# Side-chain swaps in a minibinder against ADP-ribose pyrophosphatase YjhB

The target was the NUDIX-family ADP-ribose pyrophosphatase YjhB from *Aliicoccus persicus*.

Target sequence: MEYYKKLRAHIGTDPLILPGALAIITDSENRVLLQKRMSGLWGLPGGLMDLGESYEETVKREVYEETGMTLLEYDLMKVYSGKDQFVTEQNGDQYYAVVAVFIVQKYSGELVIDYEESLDMQFFSMSQLPEDLTARSVTFLEDYQAYMTGD

Starting binder sequence: NITEDYNEAVEEFMAAARELKGTPEFDELAKLFLEVSDKYMPLKKAKDAGLPLAEDALAEYYEAIAIFRERREEALSQ

All structures and effects on binding described here were computed, and are best read as plausible estimates rather than measurements.

## 1. F13Y + M41F

In the starting design, the first parent, F13 on helix 1 packed against target Y115 and L119, while M41 on helix 2 lay against target G40, L41 and D132. The mutant scored far below the parent and was discarded. It had no reliable binding pose, so its contacts could not be assigned. Either an added hydroxyl at 13 or a rigid ring at 41 may have fitted poorly.

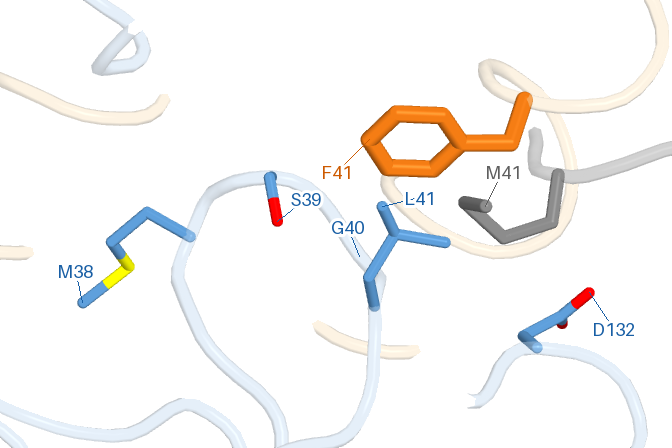
Binder swap M41F near target M38, S39, G40, L41 and D132, with the old side chain in gray, the new one in orange and target residues in blue. In every panel, a dashed line is a polar contact in that particular model; a bond that most other predictions lack is treated as absent in the text.

## 2. F26L + F33Y

Both swaps fell on helix 2, where F26 touched target Y115 and F33 touched target L119. Computed binding went down sharply, and the parent was kept. The mutant could not be placed with confidence. A tyrosine hydroxyl might be costly beside a nonpolar leucine, although the branched side chain at 26 could also have been responsible.

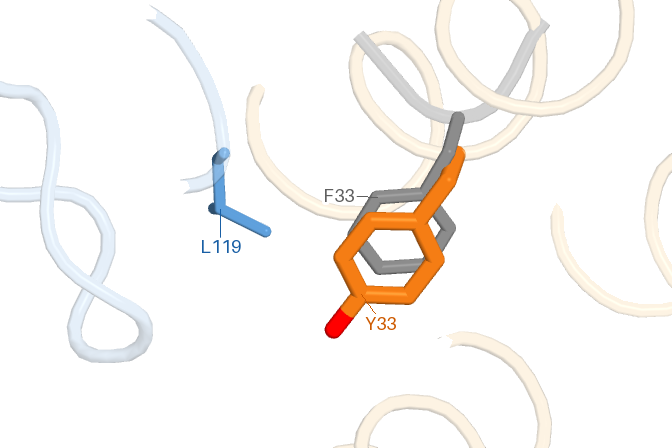
Binder swap F33Y beside target L119.

## 3. Y6I + F26H

Y6, on helix 1, made a hydrogen bond to the backbone of target M38, and F26 rested on target Y115. The predicted effect was strongly negative, and neither swap was retained. No dependable complex emerged. Isoleucine cannot make the side-chain hydrogen bond and histidine is more polar than phenylalanine, so both changes were plausible liabilities.

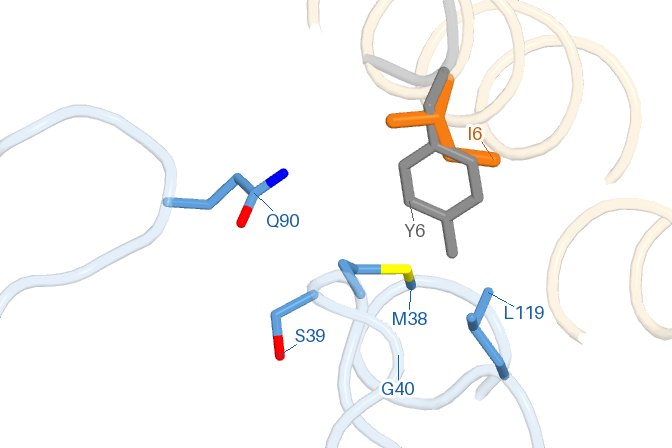
Binder swap Y6I, overlaid on the parent's pose, with target M38, S39, G40, Q90 and L119.

## 4. M14V + A17R

On helix 1, M14 contacted target M38 and A17 only grazed target Y115. Together the swaps were expected to reduce affinity greatly, and they were dropped. The binding geometry was left uncertain. Valine is shorter than methionine and less favorable in a helix, while arginine may have needed more room than the alanine site offered.

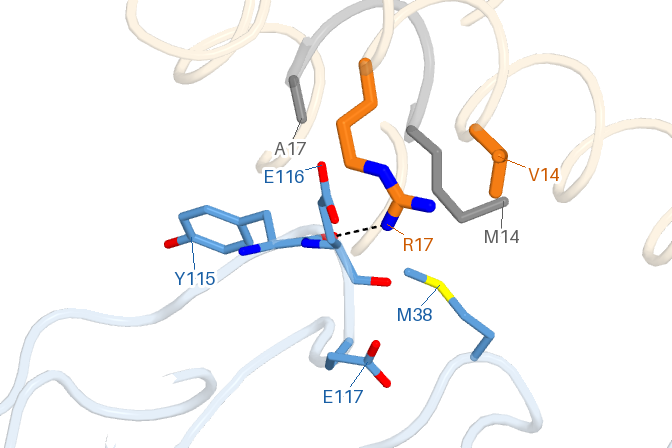
Binder swaps M14V and A17R with target M38, Y115, E116 and E117.

## 5. F13L + K45E

The ring of binder F13 lay against target Y115 and L119, and K45 on helix 2 formed a salt bridge with target D132. This pair was predicted to destabilize the complex severely, leaving the parent in place. No trustworthy pose was obtained. Glutamate would be expected to repel the target aspartate, but the smaller side chain at 13 may have cost packing as well.

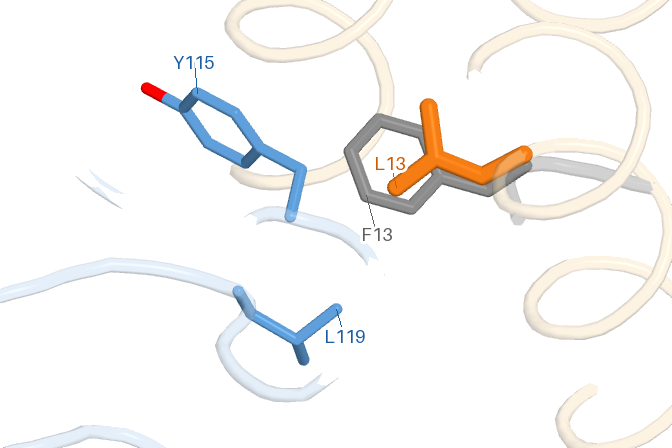
Binder swap F13L, overlaid on the parent's pose, with target Y115 and L119.

## 6. L34V

L34, on helix 2, packed against K36, L119 and D120 in the target's strands. The mutant scored below the parent and was set aside. Valine kept only a glancing contact with target L119, suggesting that in this background the shorter side chain left useful surface uncovered.

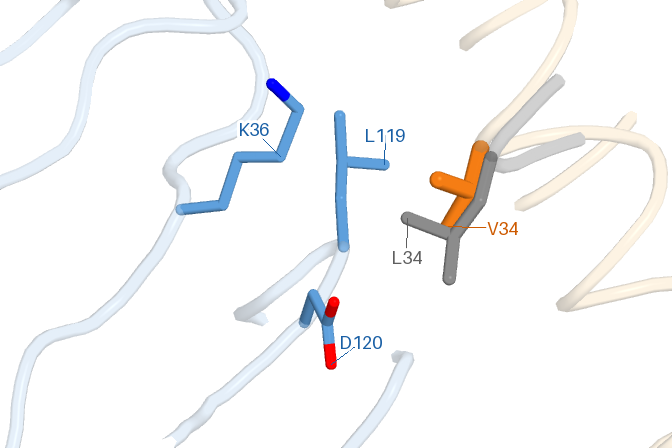
Binder swap L34V with target K36, L119 and D120.

## 7. F33L + M41K

Binder F33 covered target L119, and binder M41 met target G40, L41 and D132. Computed binding fell steeply, so the parent stood. Lysine might in principle pair with the target aspartate, but no credible pose was available to show this. The loss of the ring at 33 could not be separated from the change at 41.

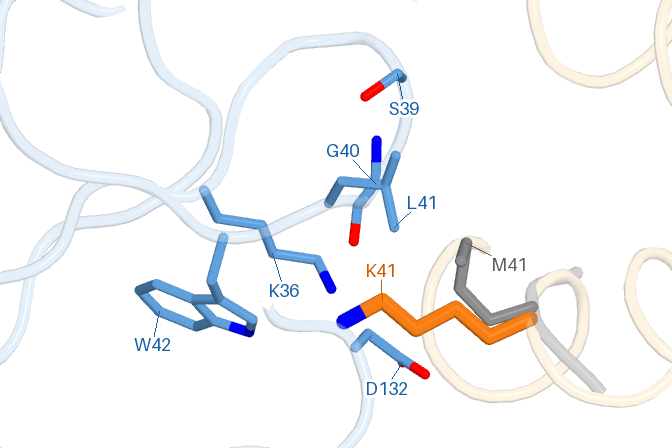
Binder swap M41K, overlaid on the parent's pose, with target K36, S39, G40, L41, W42 and D132.

## 8. Y6F + F13L

These helix 1 swaps replaced Y6, which hydrogen-bonded to the target M38 backbone, and F13, which contacted target Y115 and L119. The mutant scored far lower than the parent and was not kept. Its placement was unreliable. Phenylalanine lacks the hydroxyl needed at 6 for that bond, though F13L, shared with mutant 5, was an equally possible cause.

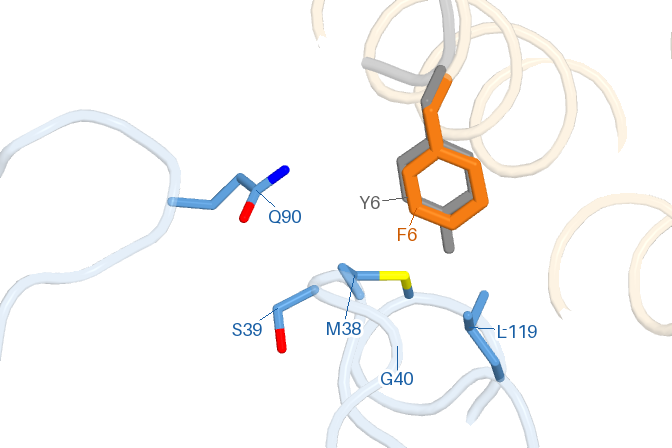
Binder swap Y6F, overlaid on the parent's pose, with target M38, S39, G40, Q90 and L119.

## 9. K21N + F33Y

K21, in a binder loop, made marginal contact with target E116, and binder F33 sat on target L119. A large reduction in affinity was expected, and the pair was rejected. As with mutant 2, the pose was unresolved. The recurrence of F33Y cast suspicion on a hydroxyl next to the target leucine, but that swap was never tested alone.

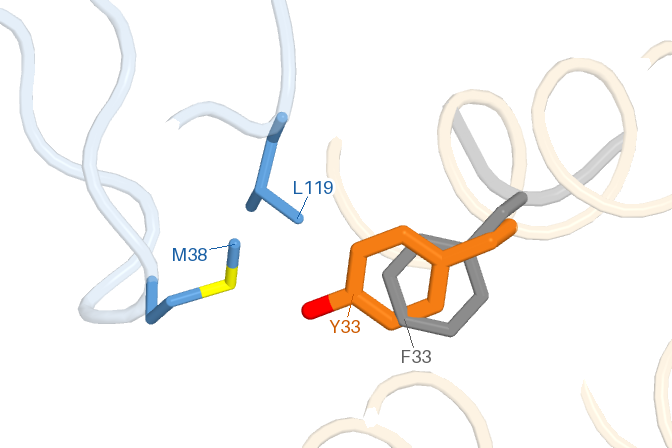
Binder swap F33Y with target M38 and L119.

## 10. V10I + M41R

V10, on helix 1, touched target M38, while binder M41 lay along target G40, L41 and D132. Computed binding went up, and this mutant became the parent.

I10 reached target Q90 as well as M38. R41 preserved the methionine's packing and added a hydrogen bond to the backbone of target S39. Elsewhere, binder Y6 gained contact with target Q90. Binder M14 and L34 lost contact with target M38 and D120, respectively, and binder R18 lost its salt bridge to target E116. Fuller nonpolar packing at 10 and a long hydrogen-bond donor at 41 may have outweighed these losses, although neither swap could be credited alone.

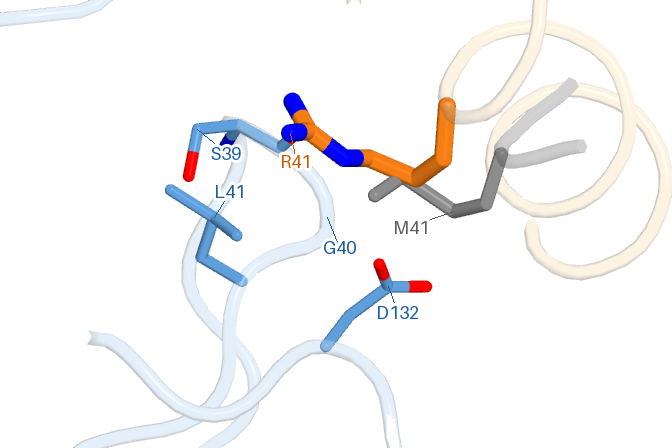
Binder swap M41R with target S39, G40, L41 and D132.

## 11. N7E

N7, on helix 1, formed a hydrogen bond with Q90 in a target loop. Its replacement was predicted to destabilize the complex greatly and was not adopted. The mutant had no well-defined pose. Glutamate is longer, charged and unable to donate a hydrogen bond, any of which might have disrupted the pairing of amides.

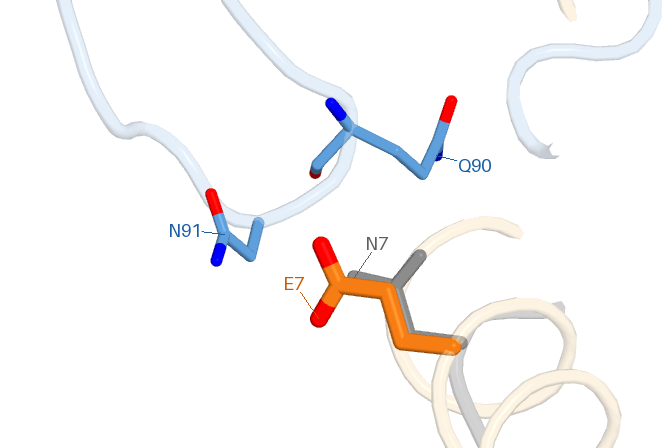
Binder swap N7E with target Q90 and N91.

## 12. Y6F + R41N

Binder Y6 bonded to the target M38 backbone and packed against target S39 and Q90. Binder R41 bonded to the target S39 backbone and contacted target G40, L41 and D132. The predicted effect was heavily negative, and the parent was retained. No convincing pose remained. With the hydroxyl gone and asparagine probably too short, both links to this target loop may have been broken at once.

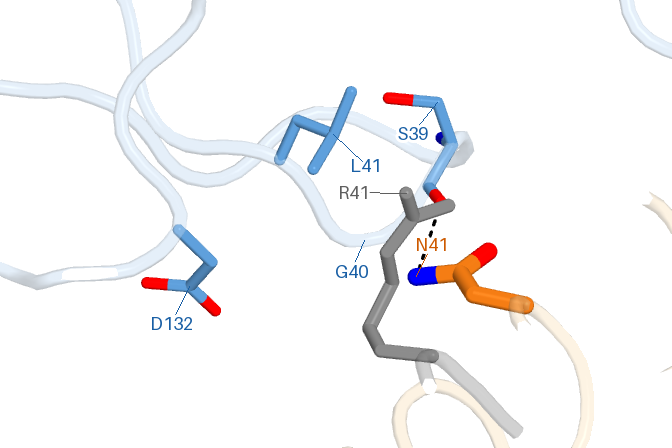
Binder swap R41N with target S39, G40, L41 and D132.

## 13. N7S

This swap put a small polar residue in place of binder N7, a hydrogen-bond partner of target Q90. The mutant scored well below the parent, by a large margin, and was discarded. Its binding mode was uncertain. Serine may simply have fallen short of the glutamine. Taken with N7E, the result suggested that this site needed the particular length and amide geometry of asparagine.

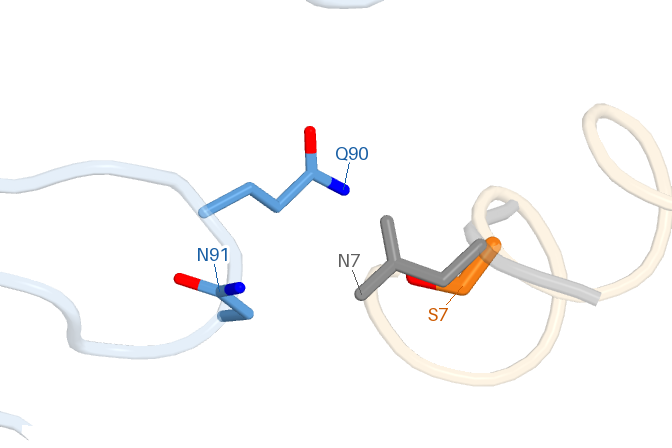
Binder swap N7S with target Q90 and N91.

## 14. L34Q + Y40Q

On helix 2, L34 contacted target K36 and L119, and Y40 both packed against and hydrogen-bonded to target Q90. The two glutamines were expected to reduce affinity drastically and were not carried forward. The complex could not be modelled reliably. A polar group may have been unsuitable at 34, or glutamine at 40 may have lacked the tyrosine's reach and flat surface.

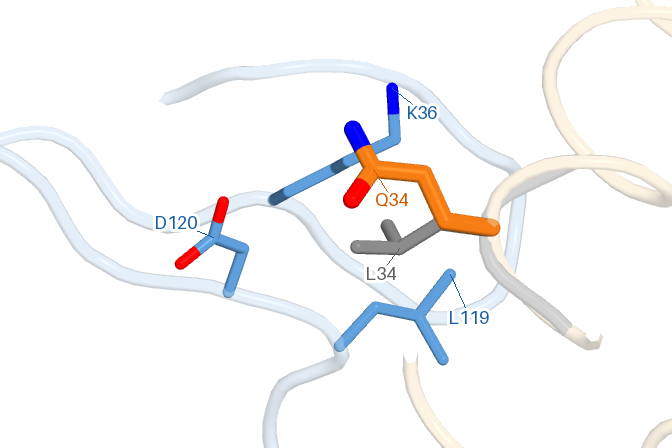
Binder swap L34Q, overlaid on the parent's pose, with target K36, L119 and D120.

## 15. I10E

Binder I10 was packed against target M38 and Q90. With glutamate there, computed binding dropped a long way, and isoleucine was kept. No secure pose was found. Burying a carboxylate against methionine would probably cost hydration without supplying a charged partner, consistent with a preference for nonpolar residues at 10.

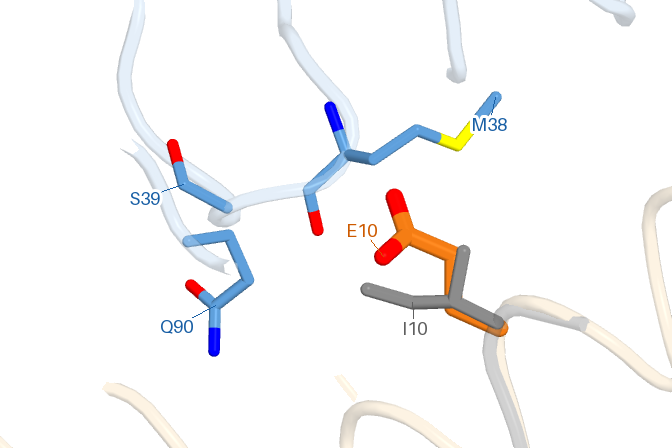
Binder swap I10E, overlaid on the parent's pose, with target M38, S39 and Q90.

## 16. F26M

Binder F26 lay against the ring of target Y115. The swap was predicted to stabilize the complex, and the mutant took over as the parent.

M26 maintained that contact, and binder A17 now packed on target Y115 too. The salt bridge between binder R18 and target E116 returned, as did the contact of binder L34 with target D120. Flexible, unbranched methionine may have let the target tyrosine settle more closely against both helices. Leucine and histidine at 26 had appeared only alongside other swaps, so their own effects remained unknown.

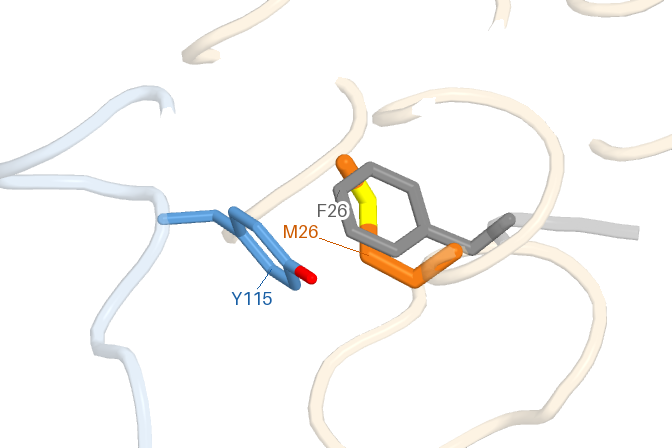
Binder swap F26M beside target Y115.

## 17. L34W

In the current parent, binder L34 touched target K36, L119 and D120. The tryptophan mutant scored far below it and was dropped.

W34 nevertheless packed against target K36 and D120 and made a hydrogen bond to the target L119 backbone. Binder D27 gained a hydrogen bond to target Y115, and binder Y40 gained packing on target Q90. These contacts did not explain the outcome, although strain from the bulky ring was one possibility.

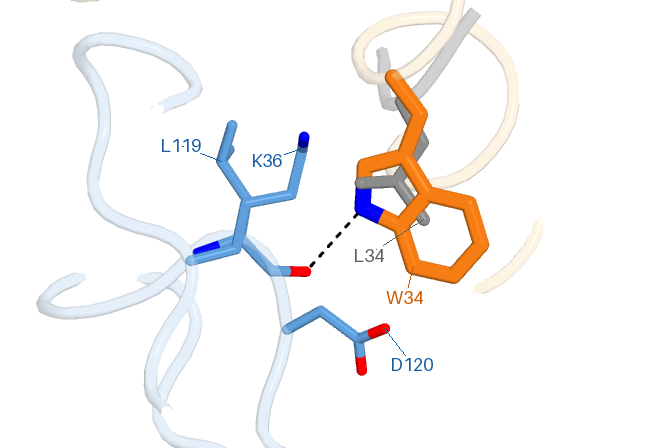
Binder swap L34W with target K36, L119 and D120.

## 18. D27E + L34V

On helix 2, D27 just brushed target Y115, and L34 contacted target K36, L119 and D120. The pair was expected to enhance affinity, and both swaps were kept.

E27 still only skimmed target Y115, and V34 packed on target K36 alone, so these contacts offered no clear reason for the gain. L34V by itself had scored below the starting design. The difference could have come from E27, since glutamate generally favors helices more than aspartate does, or from the swaps inherited in the meantime.

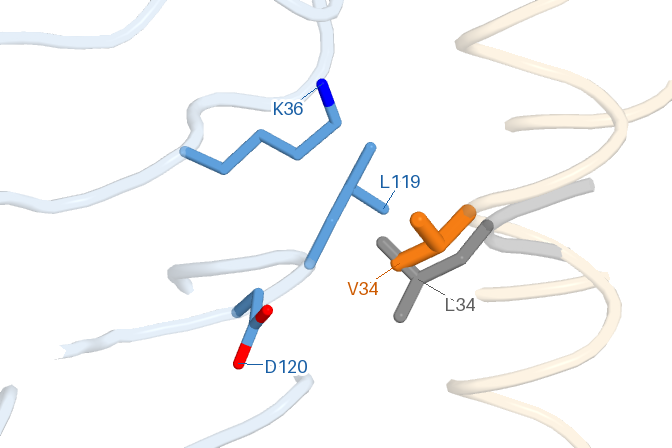
Binder swap L34V with target K36, L119 and D120.

## Final design and target preferences

The best design carried V10I + F26M + D27E + L34V + M41R. It scored far above the starting design, and its interface was predicted with confidence.

Final binder sequence: NITEDYNEAIEEFMAAARELKGTPEMEELAKLFVEVSDKYRPLKKAKDAGLPLAEDALAEYYEAIAIFRERREEALSQ

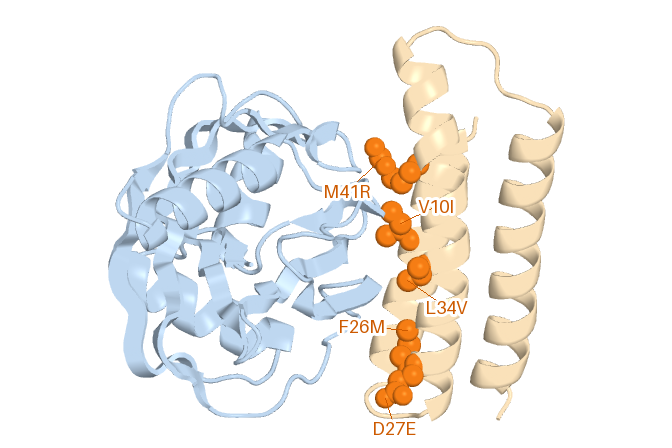
The final complex, with the target in pale blue, the binder in pale orange and side chains that differ from the start as orange spheres.

Around target M38, S39 and Q90, the predictions favored polar groups of specific geometry next to nonpolar packing. Binder Y6 and R41 bonded to the backbone of target M38 and S39, respectively. Binder N7 and Y40 bonded to target Q90, and binder I10 covered target M38 and Q90. The clearest evidence came from single swaps, which argued against glutamate or serine at 7 and against an acid at 10.

Around target Y115 and L119, the predictions favored a nonpolar binder surface: phenylalanine at 13 and 33, alanine at 17 and 30, and flexible methionine at 26. Every mutant that changed either of those phenylalanines to leucine or tyrosine scored far below its parent, though always with a second swap present. Position 34 suited a modest aliphatic residue rather than tryptophan, with the choice between leucine and valine depending on the surrounding sequence.

Complementary charges completed the modelled interface, with binder D38 paired to target K36, binder K45 paired to target D132, and binder R18 lying against target E116. Overall, the predictions favored preserving these charges and the hydrogen bonds to the target loops, while avoiding polar groups on the nonpolar face and added bulk at 34.